# Fitting a nanobody to a strand edge and an acidic loop

This site on a CpXC domain-containing protein from Bacteroidia poses a mixed chemical problem. A binder must pair with exposed strand backbone flanked by arginines while also meeting a loop in which acidic side chains lie among leucines. Structures and outcomes alike are computed rather than measured, with each effect reflecting how favorably a modelled interface is judged.

Target sequence: MRKLLCPQCKVPTLYVKNAQGERRSVYVTDDYRVVPRNEGESLEGFDLDTVYCMGCSWSGSPRRLVLR

Starting nanobody: QVQLVESGGGSVQAGGSLRLSCAASGRTSSIRYMAWFRQAPGKERENVAVIRIFSGKTYYAESVKGRFTISRDNAKNTVYLQMNSLKPEDTAVYYCAATVYYLADYSRPKYYSYWGQGTQVTVSS

Folding the sequences together gives this model.
């Protein structure tokens, strides 16, 4: 299972936000599953339609993530 | 395991309405998304509407926005598709689907693990 990458800086390290602005570190698989980076954490309440790069200022739809 | 059973299909004249139901049973607490797909003869199965179970967030194919509404009744483990202003091009077999995964792409059939048997909707002009 491969991780999709930020289209700008090519890192796989991403996060999502909830309505309170809390961040949750995730990765996105090449079959478009969103997975918490820390085992046991939940994505309930988090907006999965926008992902944020941890390595740069990029954010956007996970459909814009790249393989390489 | 999860079982899904659709109902509410039938024939209706253009401009009419139908309401589909999808009852889920089994290990339903792990379901993250439920969705409606449809397939017309000779065409690929396409997404119609999706609901993210816990948040209630909904998504629609552009061709049905404003006409179709997906909703849920968590007390009955049932998802509905209210179809208004029906057109002949809405004629298809409608399928209910579910997945236990958080998805970044919820529109593709291959990401759904559980499927109902389908219910026919026929819209005549």
């Amino acid at each position: 299972m491969r991780k999709l990458l930020c289209p700008q800086c090519k890192v796989p390290t991403l996060y999502v936000k909830n309505a309170q602005g809390e961040r949750r570190s995730v990765y996105v698989t090449d079959d478009y599953r969103v997975v918490p980076r820390n085992e046991g954490e939940s994505l309930e309440g988090f907006d999965l339609d926008t992902v944020y790069c941890m390595g740069c200022s990029w954010s956007g739809s996970p459909r814009r993530l790249v393989l390489r | 395991q999860v079982q899904l059973v659709e109902s509410g299909g039938g024939s209706v004249q253009a401009g009419g309405s139908l309401r589909l139901s999808c009852a889920a049973s089994g290990r339903t607490s792990s379901i993250r998304y439920m969705a409606w797909f449809r397939q017309a003869p000779g065409k690929e199965r396409e997404n119609v509407a999706v609901i993210r179970i816990f948040s209630g967030k909904t998504y629609y194919a552009e061709s049905v926005k404003g006409r179709f509404t997906i909703s849920r009744d968590n007390a009955k483990n049932t998802v509905y598709l209210q179809m208004n202003s029906l057109k002949p091009e809405d004629t298809a077999v409608y399928y209910c689907a579910a997945t236990v995964y958080y998805l970044a792409d919820y529109s593709r059939p291959k990401y759904y693990s559980y499927w109902g048997q389908g219910t026919q909707v026929t819209v005549s002009s």

Residues are numbered sequentially along each chain, not by an antibody convention. At the start, Y102 and A104 in the binder's CDR3 form backbone hydrogen bonds with target V34 and Y32, respectively. In CDR2, binder R52, F54, K57 and Y59 face the target loop from L43 to D49. Each design is compared with the parent sequence, meaning the best one so far, and all mutations are in the binder.

## The strand edge and target E44

Y101Q/S107T is predicted to be deleterious. In CDR3, glutamine still lies against target R33, but threonine only grazes target R63, to which serine made a hydrogen bond. Binder Y59 also loses its packing against target D49. The cost could come from the missing ring, the missing bond or both, and the parent sequence stays.

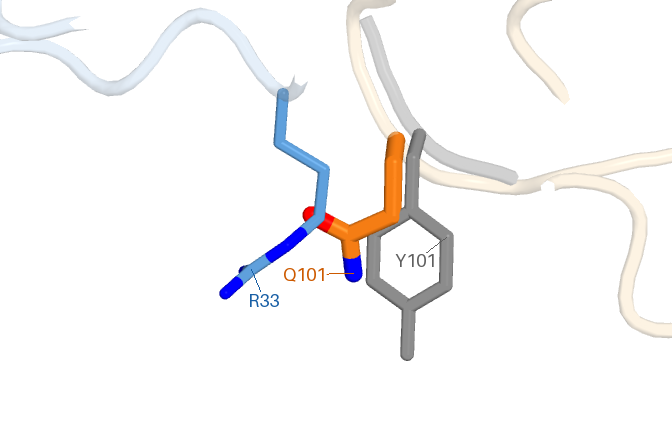
Y101Q is shown beside target R33, with the old side chain gray, the new one orange and the target blue. Here and below, any dashes link polar atoms that lie close in one sampled model; the text counts only contacts that most of the models share.

R32K/F54Y gives a better predicted binder. Binder position 32, in CDR1, gives up its salt bridge to target E44, while the new tyrosine in CDR2 rests against E44 as phenylalanine did. The salt bridge appears dispensable, but these contacts do not explain the gain. Both mutations are carried forward.

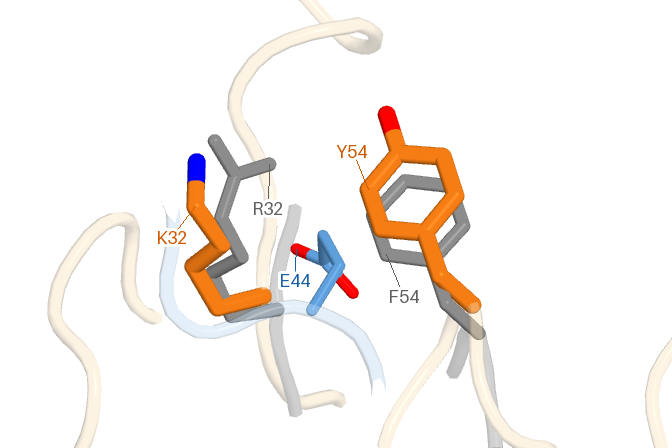
R32K and F54Y are shown with target E44.

L103K is predicted to be neutral. This CDR3 leucine only brushes the target, whereas lysine hydrogen-bonds to the backbone of target D31 and lies along Y32 and R33. Meanwhile, packing is lost between binder Y102 and target E44, and between binder Y111 and target Y32. The gains and losses may cancel, and leucine is retained.

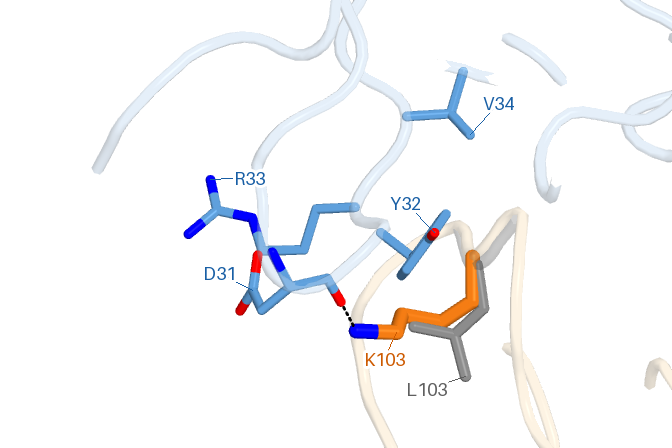
L103K is shown with target D31, Y32, R33 and V34.

## CDR2 and the acidic loop

With R52Y/Y59V, the nanobody is expected to be a much weaker binder. In the parent sequence, binder R52 hydrogen-bonds to the backbone of target L43 and F46 and leans on L48, while binder Y59 hydrogen-bonds to target D49. The variant cannot be placed reliably on the target, so its contacts are unknown. Removing both polar anchors is a plausible cause, and the pair is dropped.

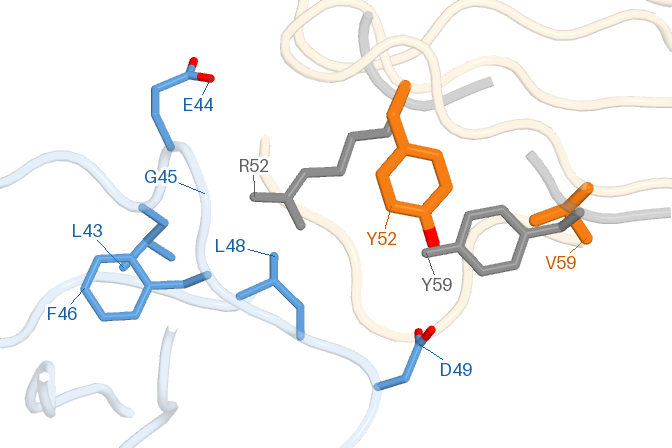
R52Y and Y59V are shown with the target loop, including L43, F46, L48 and D49.

R52H/S107K is a poorer predicted binder and is not kept. Histidine, shorter than arginine, loses the bonds to the loop backbone and only skims target D49. Binder Y59 also lets go of D49, although binder Y54 finds target G45 and L48. In CDR3, the new lysine puts a positive charge near target R63, so repulsion may add to the cost.

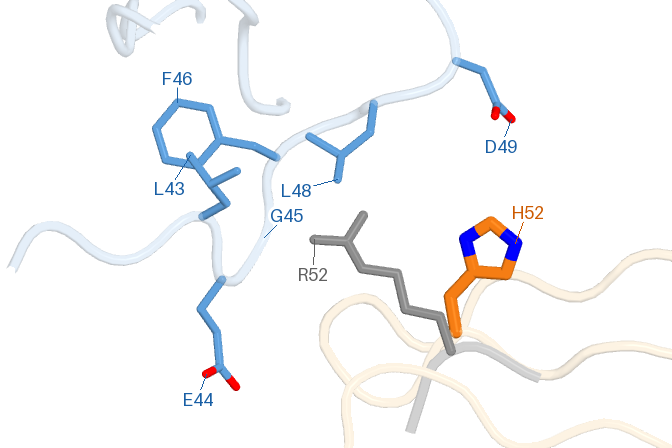
R52H is shown with target L43, E44, G45, F46, L48 and D49.

## Target Y32, R63 and the loop across the site

D105Q is predicted to be beneficial. The CDR3 aspartate sits against target Y32 and forms a salt bridge with R63. Glutamine instead hydrogen-bonds to target Y32 and packs against both residues. In this setting, a longer, neutral side chain seems to more than repay the lost charge pair. Q105 enters the parent sequence.

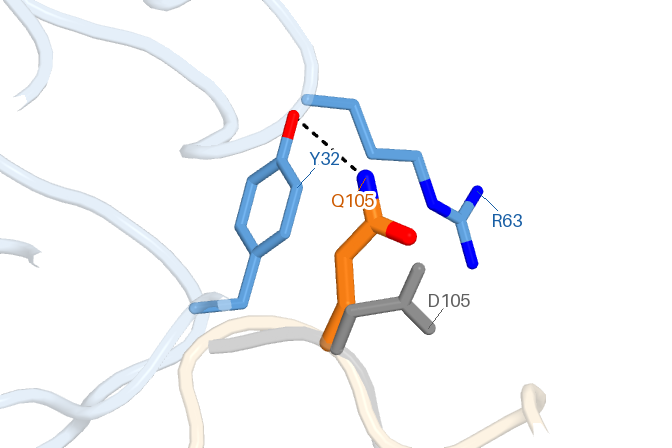
D105Q is shown with target Y32 and R63.

R52V/Y102W yields a much poorer predicted binder. Tryptophan preserves the backbone bond to target V34 and adds packing there, but lacks tyrosine's hydrogen bond to target E44. Valine makes no lasting contact, and binder K57 loses its salt bridge to target D49. The larger ring apparently cannot offset these losses, though its own effect is not isolated. Neither mutation is kept.

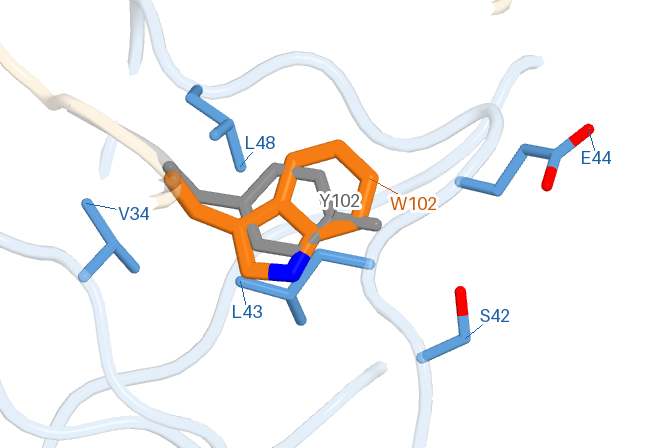
Y102W is shown with target V34, S42, L43, E44 and L48.

Y59F/L103W is predicted to be strongly deleterious and is discarded. Without its hydroxyl, binder residue 59 disengages from target D49, while tryptophan spreads over target D31, Y32 and R33. Binder R52 leaves the loop backbone and target L48 for a salt bridge with D49. This suggests that where the arginine sits matters more than simply pairing its charge.

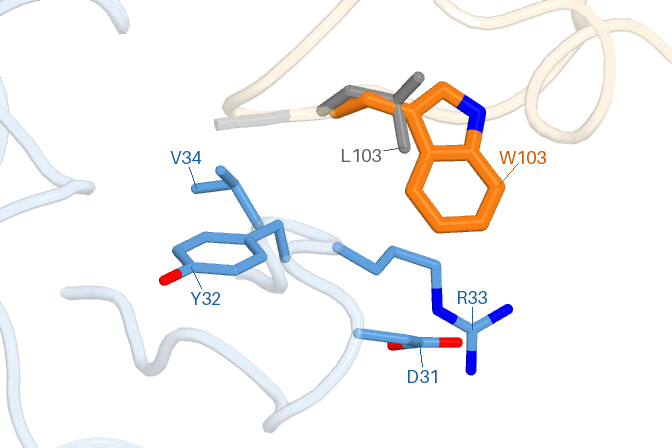
L103W is shown with target D31, Y32, R33 and V34.

The Y101I/Q105M design is expected to bind much more weakly. Isoleucine still meets target R33, and methionine still covers target Y32 and R63, but glutamine's hydrogen bond is gone. Binder Y111 also loses contact with target Y32. Nonpolar packing may be an inadequate substitute at either position, and the parent sequence stands.

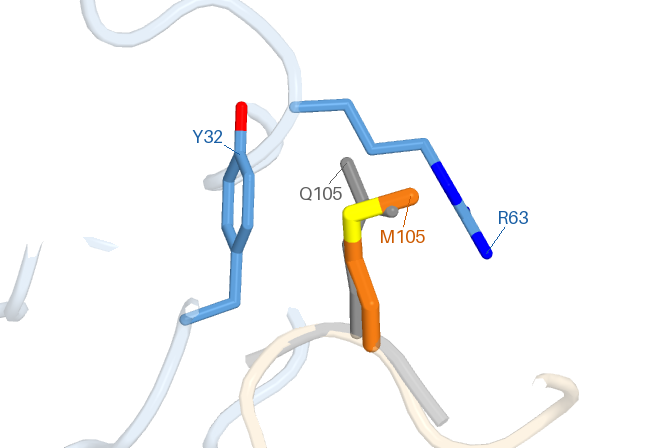
Q105M is shown with target Y32 and R63.

For R52S/Q105D, the predicted effect is strongly deleterious. Aspartate restores the salt bridge to target R63, but serine has no stable hold on the loop, and binder Y102 loses its hydrogen bond to target E44. Because an earlier parent sequence differs from this design only in having R52, the serine probably accounts for much of the drop. The pair is set aside.

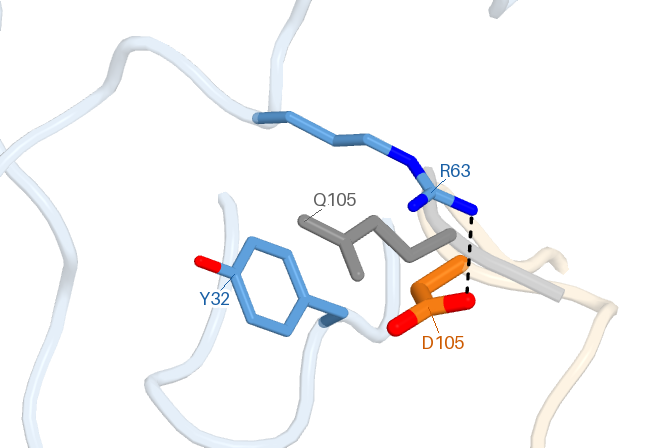
Q105D is shown with target Y32 and R63.

R52S/L103V is a far poorer predicted binder and is not adopted. It shortens both the arginine that holds the target loop and the leucine that now touches target R33. No dependable bound arrangement emerges, so new contacts cannot be read, but the result fits the other replacements of binder R52.

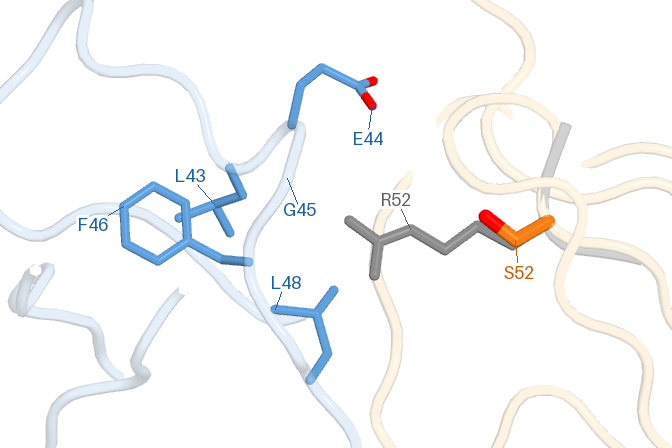
R52S is laid onto the earlier design's pose, beside target L43, E44, G45, F46 and L48.

## CDR3 around target D31 to V34

Q105D/Y111L is expected to make a stronger binder, and it becomes the parent sequence. Aspartate trades the hydrogen bond to target Y32 for the R63 salt bridge. Leucine keeps tyrosine's contacts with target D31 and Y32 and adds R33, while binder R108 settles against target Y32. This design differs from the earlier R32K/F54Y parent only by Y111L, so leucine earns the credit over that sequence, perhaps by fitting the surface more closely.

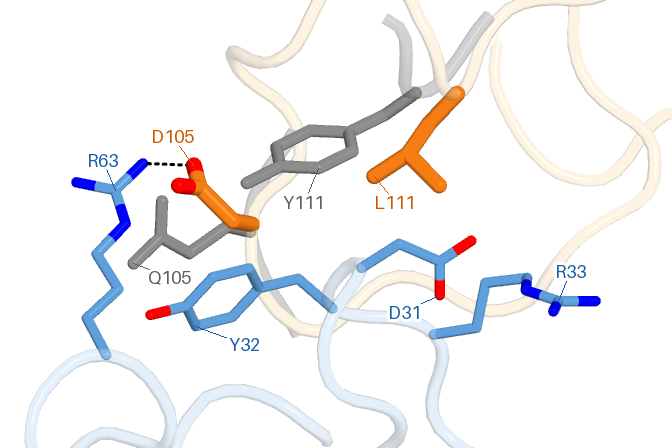
Y111L and Q105D are shown with target D31, Y32, R33 and R63.

L103Y is predicted to be highly deleterious. Tyrosine turns glancing contacts into packing against target Y32 and R33. However, binder L111 loses both of those partners, and binder R108 shifts from target Y32 to the D31 backbone. The ring seems to compete with its neighbors for the same surface, a problem the flexible lysine may have eased in its earlier setting. Leucine stays.

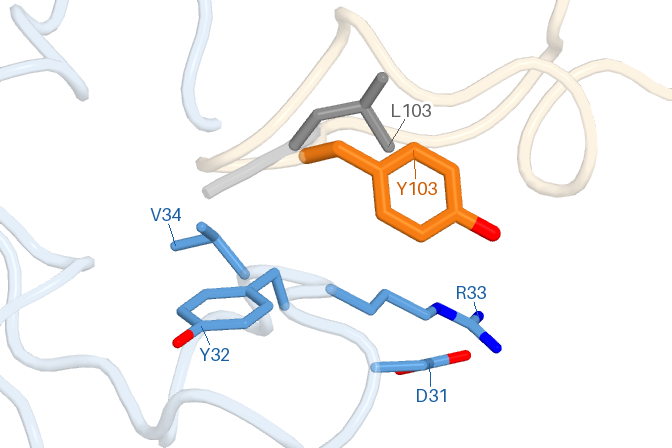
L103Y is shown with target D31, Y32, R33 and V34.

A104F produces a much poorer predicted binder. Alanine tucks against target Y32 and P62. Phenylalanine keeps the backbone bond and also reaches target V28, V34 and R63, but binder L111 loses packing with target D31 and R33, as does binder Y59 with target D49. The extra bulk probably disturbs the wider fit, and alanine is retained.

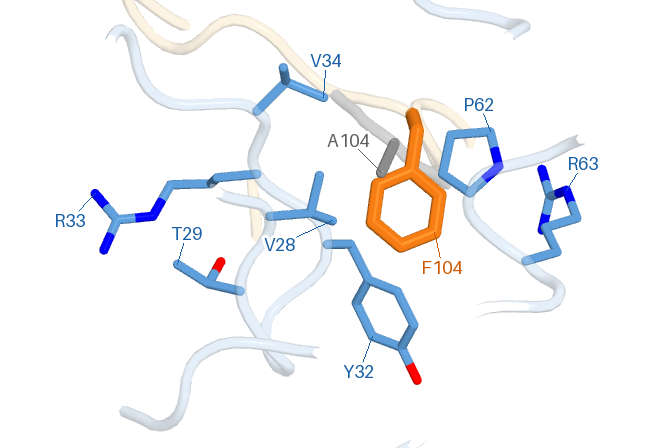
A104F is shown with target V28, T29, Y32, R33, V34, P62 and R63.

S107A leaves predicted binding essentially unchanged. Serine has only a marginal contact with target R63 in this parent sequence, and alanine has no persistent partner. The hydroxyl therefore seems to contribute little here. The mutation is not carried forward.

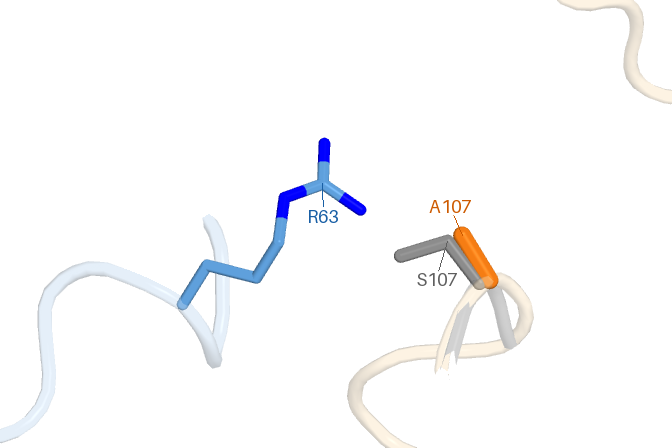
S107A is shown with target R63.

Y101I/D105S is expected to be a weaker binder and is dropped. Isoleucine maintains contact with target R33, while serine keeps target Y32 but loses R63. Binder L111 also comes away from target D31 and Y32. Serine may be too short for this position, although the lost ring at 101 could matter too.

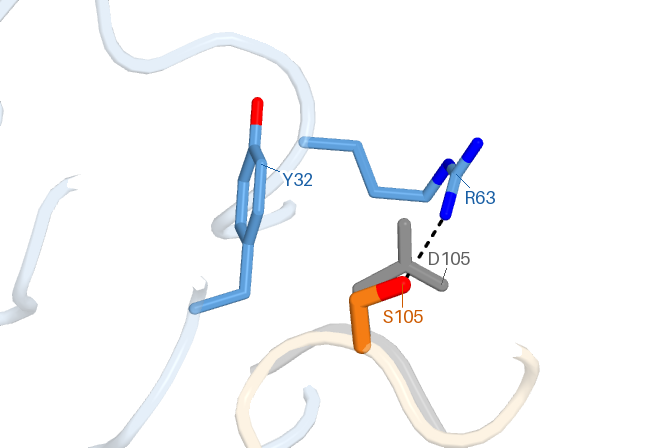
D105S is shown with target Y32 and R63.

The predicted effect of D105E/L111R is neutral. Glutamate touches target Y32 without forming the R63 salt bridge. Arginine keeps contact with target Y32 and exchanges leucine's other packing for a hydrogen bond to the target D31 backbone, while binder R108 leaves target Y32. The new bond may balance the losses, and the parent sequence is unchanged.

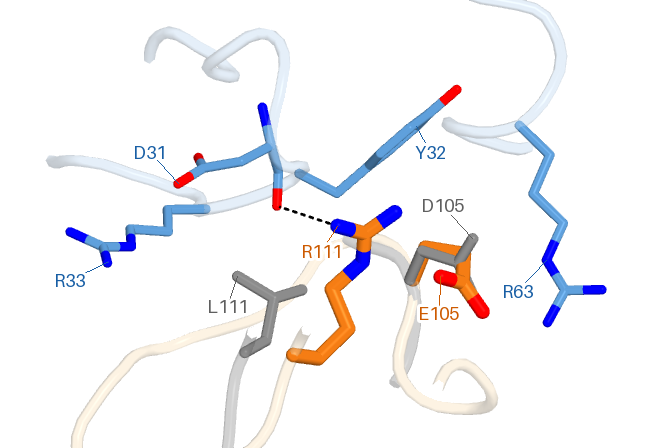
L111R and D105E are shown with target D31, Y32, R33 and R63.

## The whole interface

The best design overall carries R32K/F54Y/Y111L, with position 105 back at its original aspartate. It is a far better predicted binder than the starting nanobody, and its interface is modelled with confidence.

Final sequence: QVQLVESGGGSVQAGGSLRLSCAASGRTSSIKYMAWFRQAPGKERENVAVIRIYSGKTYYAESVKGRFTISRDNAKNTVYLQMNSLKPEDTAVYYCAATVYYLADYSRPKLYSYWGQGTQVTVSS

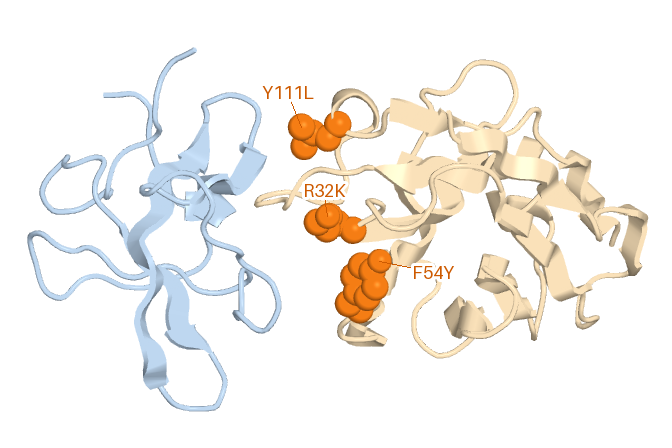
The final complex is shown with the target pale blue, the binder pale orange and the side chains that differ from the start as orange spheres.

At the acidic loop, the predictions favor long or hydrogen-bonding side chains: binder R52 reaching the target backbone, K57 and Y59 engaging target D49, and an aromatic residue at 54 against target E44. Every design that replaces R52 or Y59 fares worse, although each carries a second mutation.

Along the strand, they favor backbone pairing through binder Y102 and a small A104, with leucine at 111 covering target D31 to R33. Tyrosine at 101 seems worth keeping, though it is only replaced in paired mutations. Binder position 105 suits a polar side chain, such as aspartate or glutamine, that reaches both target Y32 and R63.

The predictions argue against aromatic bulk at binder positions 103 and 104 and, less certainly, a positive charge at 107. On this target, a side chain that gains contacts of its own tends not to help when its neighbors lose theirs.